# Editing a minibinder against 3-dehydroquinate dehydratase

Our target is 3-dehydroquinate dehydratase.

Here is its sequence: MSNNLEILIINGPNLNMLGKRETSIYGTRTLEQINSDLVKKVSEEKVNLAFFQSNHEGEILDFMHKSNNKIDGCIINAGALTHSSTALHDAIKSVDFPCVEVHMSNIYSRKEIWRQKSLIAPVVLGTVQGFGENSYEAAVKLIVKSIKD

And here is the starting minibinder: MREISFREFRARIRENADRVYANDELARRFARRRRAELKGASVDFNFYRLPDGNWLVLEIRLKDDEIIIYAYELEPDEQ

This is the structural model for those sequences.
């Protein structure tokens, strides 16, 4: 048994399709490859990563609720639920572990002001966006620092 | 600006801080000035307003594949 921190990585709707369709447009990196590389990149951080992806809001909510008292932190790339899910906002607020929001691109580069608003930003420990895959690595580091600092 | 521990940052934002979005005019001005000081890095910011008018800032930098994260507090005249 290690004294490693248990960190859950949640990816929301459509992130399962990364690297699997229109690769000339969206790149060749699959979610599985991104996850595998993240494990390697944080191998010295004394963390254990668990990965969950769902296209279904309710499954994400249920999984977060089941994780209460079992994990030390959560990283969530909520996909489109970022802009639409008050239920996800409430779940993040209610769980007993810190959550960090991740976007691979910078959502504030969008023209429409209302599209620049994250419904979950007010209830997360922080947001990391615009570093591509490195956004996940930065989010792991932030959770670790918030616990071990 | 006063650097704070990440444990303090986490505790204070959970207690009584309001998220300031990056499209806020003062947040944009601060970020622009700070990015100019941090040439050569990609930088992302999180801003929180405290009841006393101070802000908490989370600054995330990526430079040469190295990720550096700082947390600090700003008084109104530093915003």
């Amino acid at each position: 048994m290690s004294n490693n921190l248990e960190i859950l990585i949640i990816n929301g709707p459509n992130l399962n399709m990364l690297g699997k369709r229109e690769t000339s447009i969206y790149g060749t990196r699959t979610l599985e490859q991104i996850n595998s590389d993240l494990v390697k990149k944080v191998s010295e951080e004394k963390v254990n990563l668990a990965f969950f992806q769902s296209n279904h809001e309710g499954e994400i909510l249920d999984f977060m609720h089941k994780s209460n008292n079992k994990i030390d932190g959560c990283i969530i790339n909520a996909g489109a639920l970022t802009h639409s899910s008050t239920a996800l906002h409430d779940a993040i607020k209610s769980v007993d572990f810190p959550c960090v929001e991740v976007h691979m691109s910078n959502i504030y580069s969008r023209k429409e002001i209302w599209r620049q608003k994250s419904l979950i930003a007010p209830v997360v420990l922080g947001t990391v966006q615009g570093f591509g895959e490195n956004s996940y690595e930065a989010a792991v580091k932030l959770i670790v620092k918030s616990i071990k600092d | 600006m006063r650097e704070i521990s990440f444990r303090e940052f986490r505790a204070r934002i959970r207690e009584n801080a309001d998220r300031v979005y990056a499209n806020d005019e003062l947040a944009r001005r601060f970020a622009r000035r700070r990015r100019a000081e941090l040439k050569g890095a990609s930088v992302d910011f999180n801003f929180y307003r405290l009841p006393d008018g101070n802000w908490l800032v989370l600054e995330i930098r990526l430079k040469d594949d190295e990720i550096i994260i700082y947390a600090y507090e700003l008084e109104p005249d530093e915003q």

Every structure and effect we discuss is computed, and none is measured by experiment.

## The binder's first helix and its sheet

Our first candidate changes the binder's Phe6 to Glu, and the computed result is far weaker binding. Phe6, in the first helix, rests against the target's Leu142, Lys145 and Asp149, and its backbone hydrogen-bonds to Asp149. With glutamate, no reliable bound arrangement emerges. Plausibly, a charged group cannot stand in for a ring lying against leucine. The starting design remains the current lead.

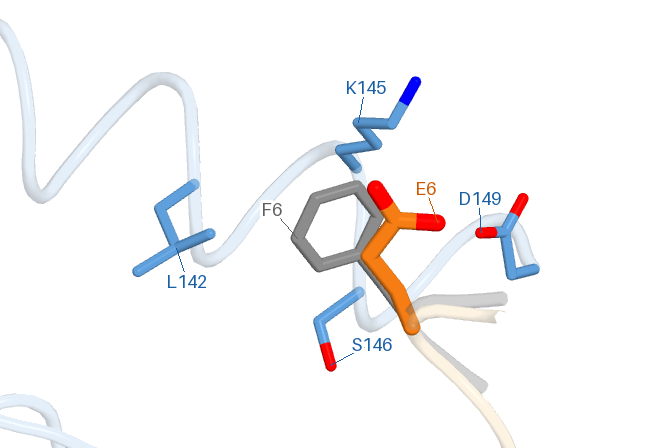
Phe6 to Glu, with the old side chain gray, the new one orange, and target Leu142, Lys145, Ser146 and Asp149 blue. Here and below, any dashes link polar atoms that lie close in one sampled model; the text goes by what most predictions agree on, which may be fewer bonds.

Next we pair Arg28 to Val with Ile69 to Ala. The predicted effect on binding is strongly unfavorable. Arg28, in the second helix, has no lasting contact with the target, while Ile69, on the third strand, lies against target Lys141, Leu142 and Lys145. The edited binder cannot be placed with confidence. Lost packing at position 69 is a natural suspect, but we cannot separate the two edits.

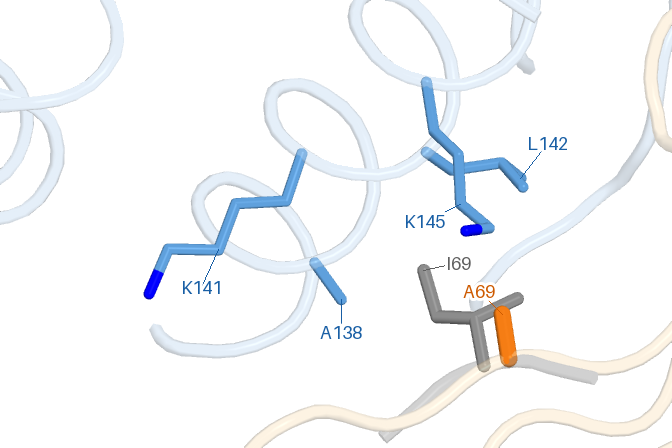
Ile69 to Ala, beside target Ala138, Lys141, Leu142 and Lys145.

Now take Ile69 to Leu alone. For this variant, the modelled interface binds better. Leucine meets the same target residues, Lys141, Leu142 and Lys145, so the contacts alone don't explain the gain. It branches one carbon farther from the backbone, which may fit this helical surface more comfortably. We carry Leu69 forward in the current lead.

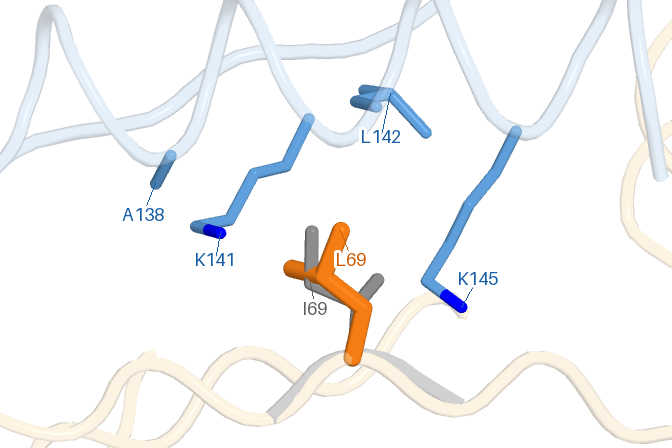
Ile69 to Leu, beside target Ala138, Lys141, Leu142 and Lys145.

If we change Leu58 to Asn, on the second strand, the binder is predicted to bind far worse. Leucine sits against target Leu142, whereas asparagine only grazes that residue, Leu125 and Gly126. The binder's Tyr21 and Tyr48 pick up contacts with target Ala121, without making up the loss. The likely cost is putting a polar amide among nonpolar side chains. We keep Leu58.

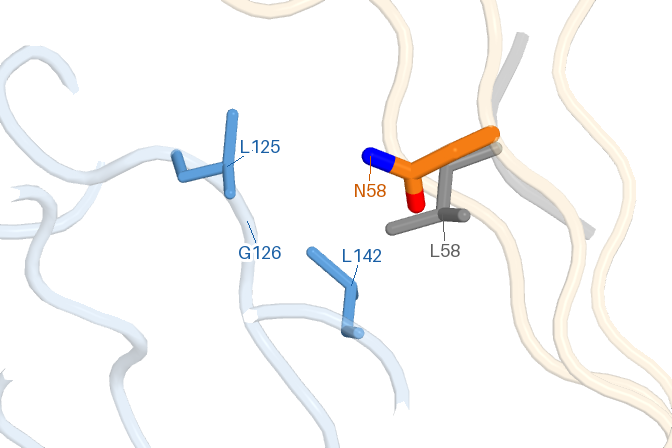
Leu58 to Asn, near target Leu125, Gly126 and Leu142.

## The binder's loop and the helix before it

Moving into the loop, we try Tyr21 to Ser. We would expect this variant to bind about as tightly as the current lead. Tyrosine hydrogen-bonds to the backbone of target Ser118 and leans on Pro122, while serine just brushes target Tyr108. The binder's Ile13 also loses touch with target Leu125. Apparently these contacts add little overall, and the current lead stands.

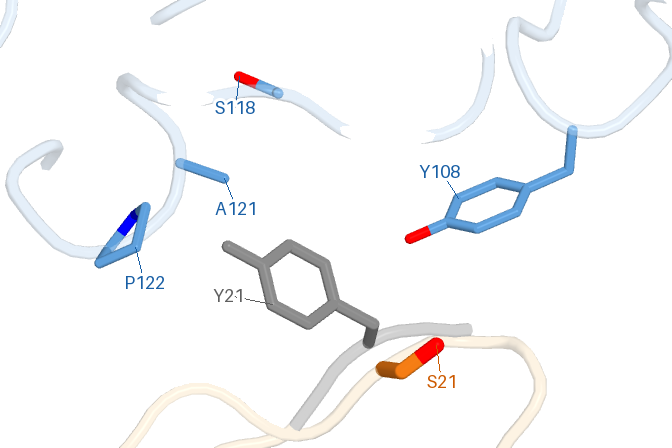
Tyr21 to Ser, among target Tyr108, Ser118, Ala121 and Pro122.

Two residues along, for Asn23 to Asp, computed binding is essentially unaltered. Asparagine only skims target Tyr108, and aspartate finds no regular partner. Elsewhere, the binder's Asp44 loses its hydrogen bond to the backbone of target Gln129. Position 23 seems peripheral in this version of the loop, and we leave it alone.

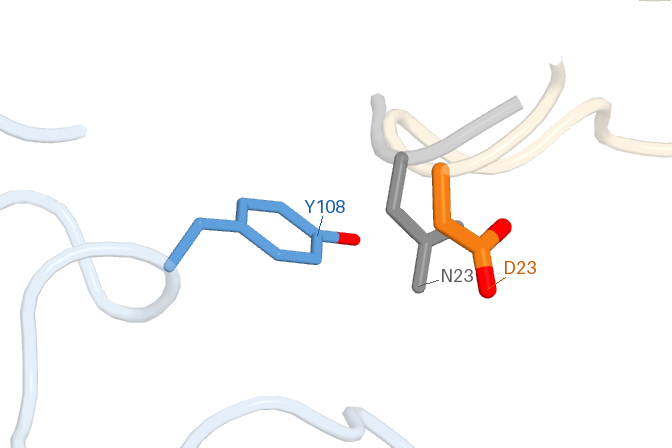
Asn23 to Asp, next to target Tyr108.

Back in the first helix, we change Arg7 to Glu, and the predicted effect is unfavorable. Arginine hydrogen-bonds to the backbone of target Ile147 and lies against Asp149. Glutamate makes only glancing contact with target Lys145, Ser146 and Asp149. It cannot donate that hydrogen bond, and its negative charge may be repelled by the aspartate. Arg7 stays.

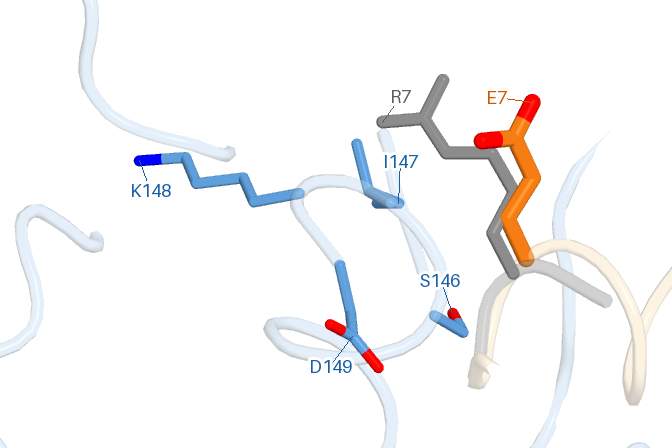
Arg7 to Glu, with target Ser146, Ile147, Lys148 and Asp149.

The next candidate combines two loop edits, Arg19 to Tyr and Tyr21 to Asp. Its interface is predicted to bind better. Arg19 hydrogen-bonds to target Thr127 and the backbone of Ala121. Tyr19 trades those bonds for one to target Tyr108, while still resting on Ala121 and Pro122. Asp21 gives up target Ser118 and Pro122, but touches and hydrogen-bonds to Tyr108 and forms a salt bridge with Lys117.

The rest of the binder responds too: Asn23 gains a hydrogen bond to target Gln116, Ile13 leaves target Leu125, and Tyr48 loses its bond to the backbone of target Val124. The new polar network probably explains the gain, though neither edit can take the credit alone. Both join Leu69 in the current lead.

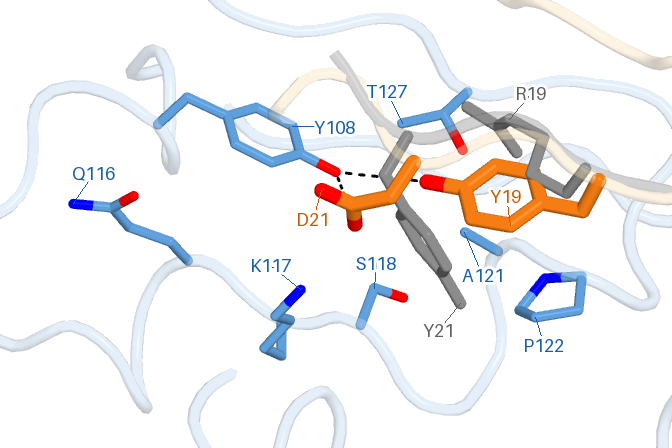
Arg19 to Tyr and Tyr21 to Asp, with target Tyr108, Gln116, Lys117, Ser118, Ala121, Pro122 and Thr127.

## The flanks of the interface

What about Phe6 to Tyr together with Ile67 to Val? If we make both, the binder is expected to bind far worse. Phe6 nestles against target Leu142, Lys145 and Asp149, and Ile67, on the third strand, against target Glu137, Ala138 and Lys141. The variant has no trustworthy placement on the target. The added hydroxyl, the missing methyl group or both could be responsible, and we take neither edit.

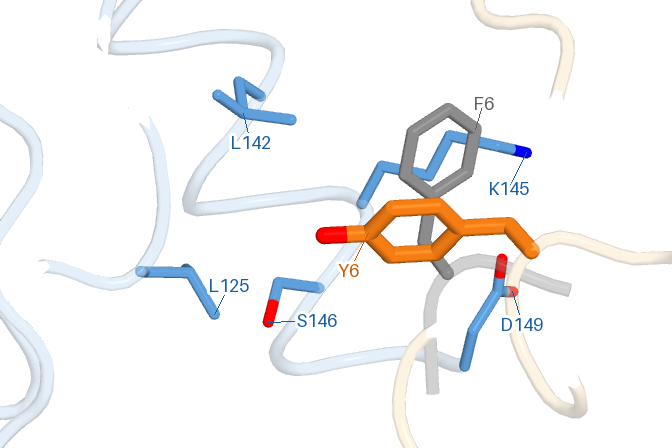
Phe6 to Tyr, near target Leu125, Leu142, Lys145, Ser146 and Asp149.

With Ala22 to Ser, in the loop, we would expect binding about as tight as the current lead's. Both small side chains touch target Tyr108. The hydroxyl gains no hydrogen bond to the target, which may be why it adds nothing. We keep alanine.

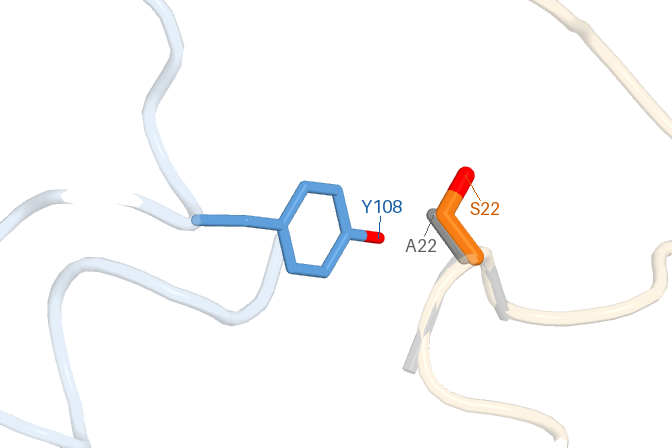
Ala22 to Ser, beside target Tyr108.

On the first strand we pair Asp44 to Ser with Tyr48 to Trp, and computed binding is about the same. Serine keeps aspartate's contact with target Phe131 and its bond to the Gln129 backbone, and adds one to the Thr127 backbone. Tryptophan exchanges tyrosine's bond to the backbone of target Leu125 for contact with Pro122. Meanwhile, binder Ile13 regains target Leu125, and binder Tyr19 loses its bond to target Tyr108. Gains and losses may cancel, and the current lead is unchanged.

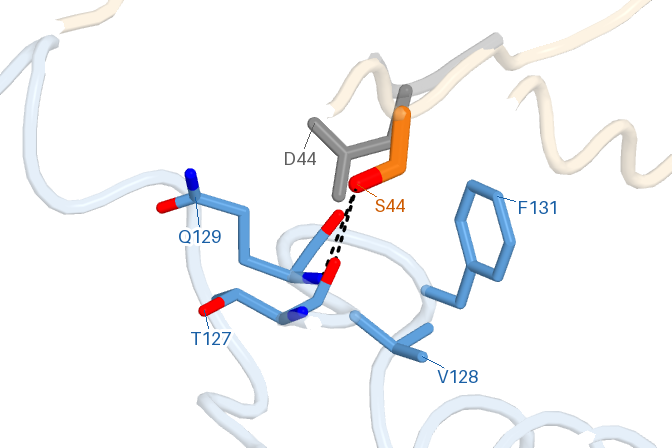
Asp44 to Ser, along target Thr127, Val128, Gln129 and Phe131.

Now we change Phe6 to Gln. The predicted effect is strongly unfavorable. The ring's contacts with target Leu142, Lys145 and Asp149 give way to a complex too uncertain to interpret. Glutamine is neutral, so charge alone is unlikely to explain the earlier glutamate result. Losing the large nonpolar ring fits both, and we retain Phe6.

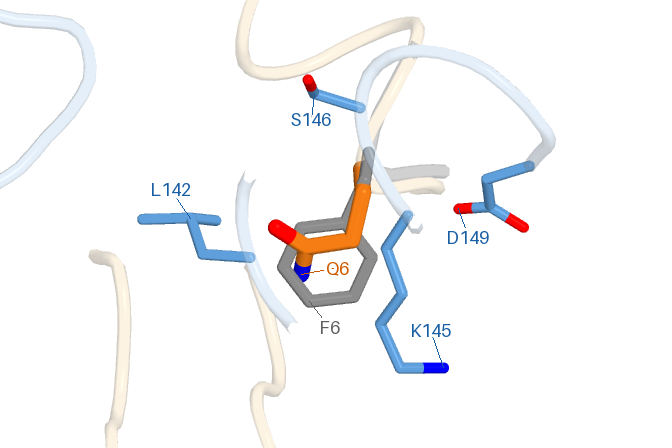
Phe6 to Gln, laid onto the earlier design's pose, with target Leu142, Lys145, Ser146 and Asp149.

## Across the binder's sheet

For Val43 to Phe, on the first strand, the modelled interface binds much as before. Valine hardly reaches target Phe131, and the larger ring does no more. Extra bulk seems to offer little where it doesn't engage the target, so valine remains.

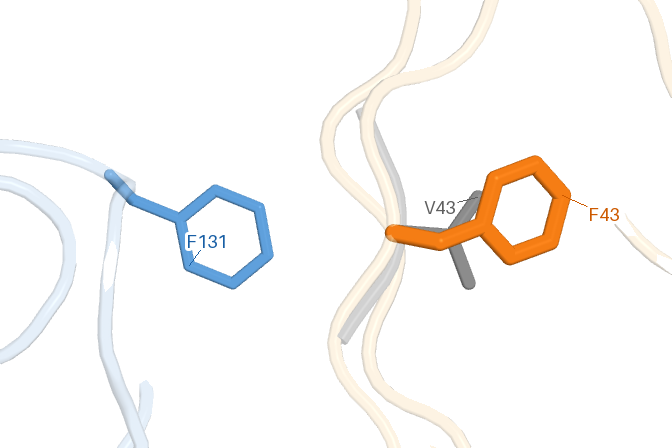
Val43 to Phe, near target Phe131.

If we change Asn46 to Thr on the same strand, the binder is predicted to bind worse. Asparagine lies over target Gly126 and Thr127 and hydrogen-bonds to the Thr127 backbone. Threonine keeps such a bond and the glycine contact, but loses the packing against Thr127. The binder's Tyr48 also shifts its hydrogen bond from the backbone of target Leu125 to that of Val124. The shorter, branched side chain probably covers this strand less well. We keep Asn46.

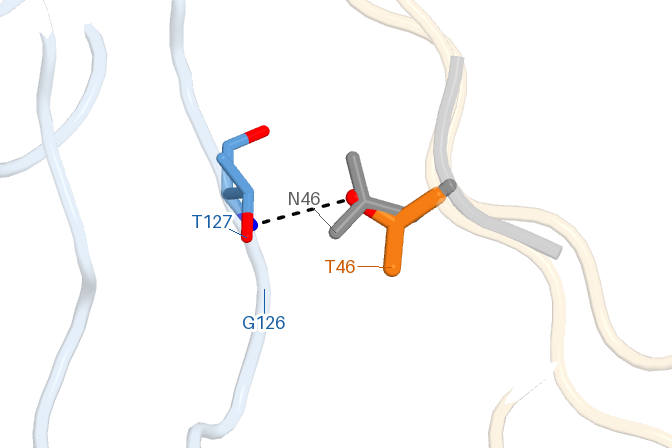
Asn46 to Thr, against target Gly126 and Thr127.

Next come Phe6 to Met and Tyr48 to Ser together. We would expect this variant to bind more weakly than the current lead. Methionine keeps target Lys145 but loses Leu142 and Asp149, although the binder's Arg7 now settles against that aspartate. Serine loses tyrosine's bond to the backbone of target Leu125 and finds no lasting substitute. Either loss could matter, and neither edit goes forward.

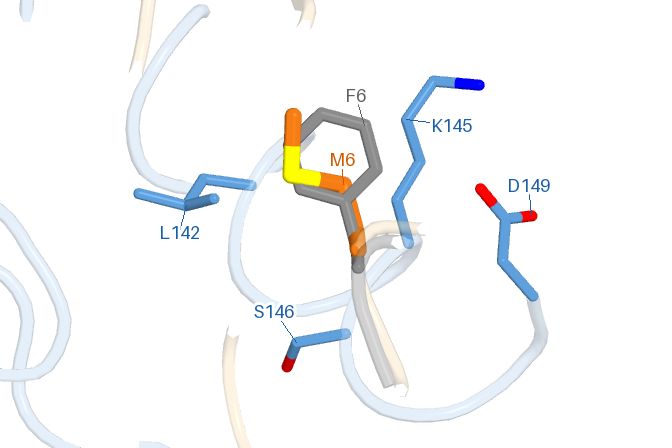
Phe6 to Met, with target Leu142, Lys145, Ser146 and Asp149.

For Ile60 to Leu, on the second strand, computed binding is effectively unchanged. Both isomers sit against target Val128 and Phe131, so this patch seems to accept either shape. Notice that the same swap helps at position 69: its value depends on the surroundings. Ile60 stays.

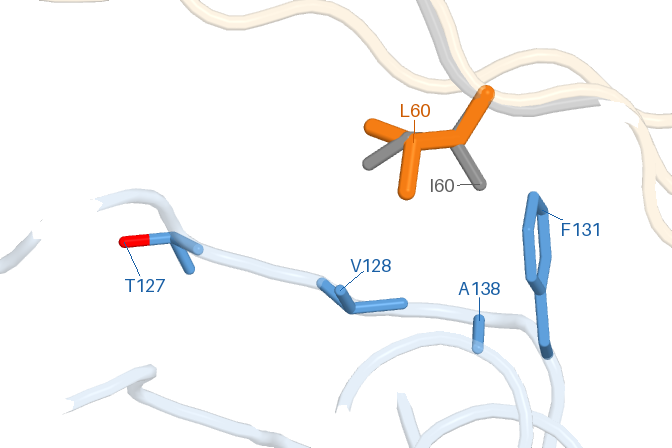
Ile60 to Leu, among target Thr127, Val128, Phe131 and Ala138.

On the third strand we try Leu69 to Tyr, and the predicted effect is strongly unfavorable. Tyrosine still meets target Lys141 and Leu142 and adds a hydrogen bond to the Ala138 backbone, but loses Lys145. In the binder's first helix, Phe6 and Arg10 gain contacts with target Ser146. However, Phe6 and Arg7 lose their hydrogen bonds to target Asp149 and Ile147, respectively, and binder Phe9 leaves target Leu125. The bulky ring may be nudging that helix out of place. We keep leucine.

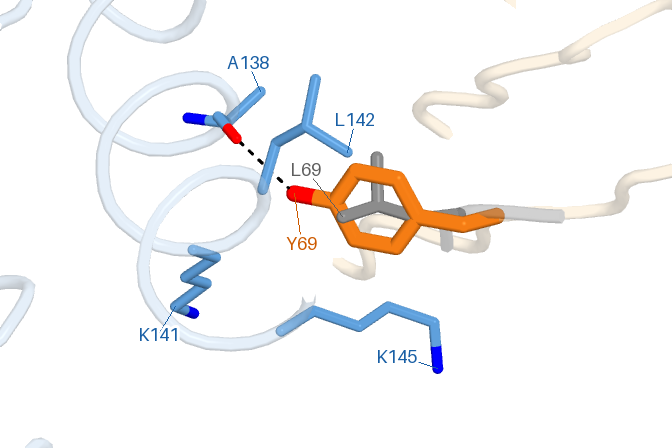
Leu69 to Tyr, beside target Ala138, Lys141, Leu142 and Lys145.

## The interface as a whole

Our best design carries Arg19 to Tyr, Tyr21 to Asp and Ile69 to Leu. It is predicted to bind better than the starting design, with a confidently modelled interface.

Here is its sequence: MREISFREFRARIRENADYVDANDELARRFARRRRAELKGASVDFNFYRLPDGNWLVLEIRLKDDEIILYAYELEPDEQ

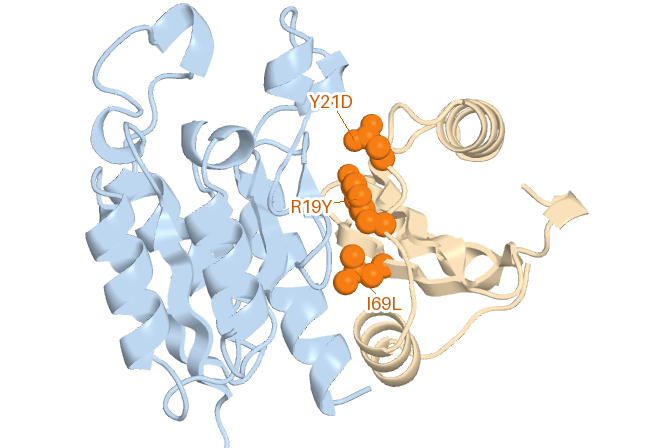
The whole final complex, with the target pale blue, the binder pale orange, and side chains that differ from the start as orange spheres.

So what does this target want from a binder? Around its Leu142, the predictions favor well-fitted nonpolar side chains: phenylalanine at binder position 6, and leucine at 58 and 69. Along the target's backbone, they favor the hydrogen bonding and reach of binder Arg7 and Asn46. In the loop, they favor Tyr19 and Asp21 as a pair, engaging target Tyr108 and Lys117. Binder positions 22, 23, 43 and 60 tolerate the single edits we have seen, without benefit.

The predictions argue against small or mid-sized polar side chains at 6 and 58, glutamate at 7, threonine at 46 and a ring as bulky as tyrosine at 69. They also suggest that a new hydrogen bond is worth little if the packing around it suffers.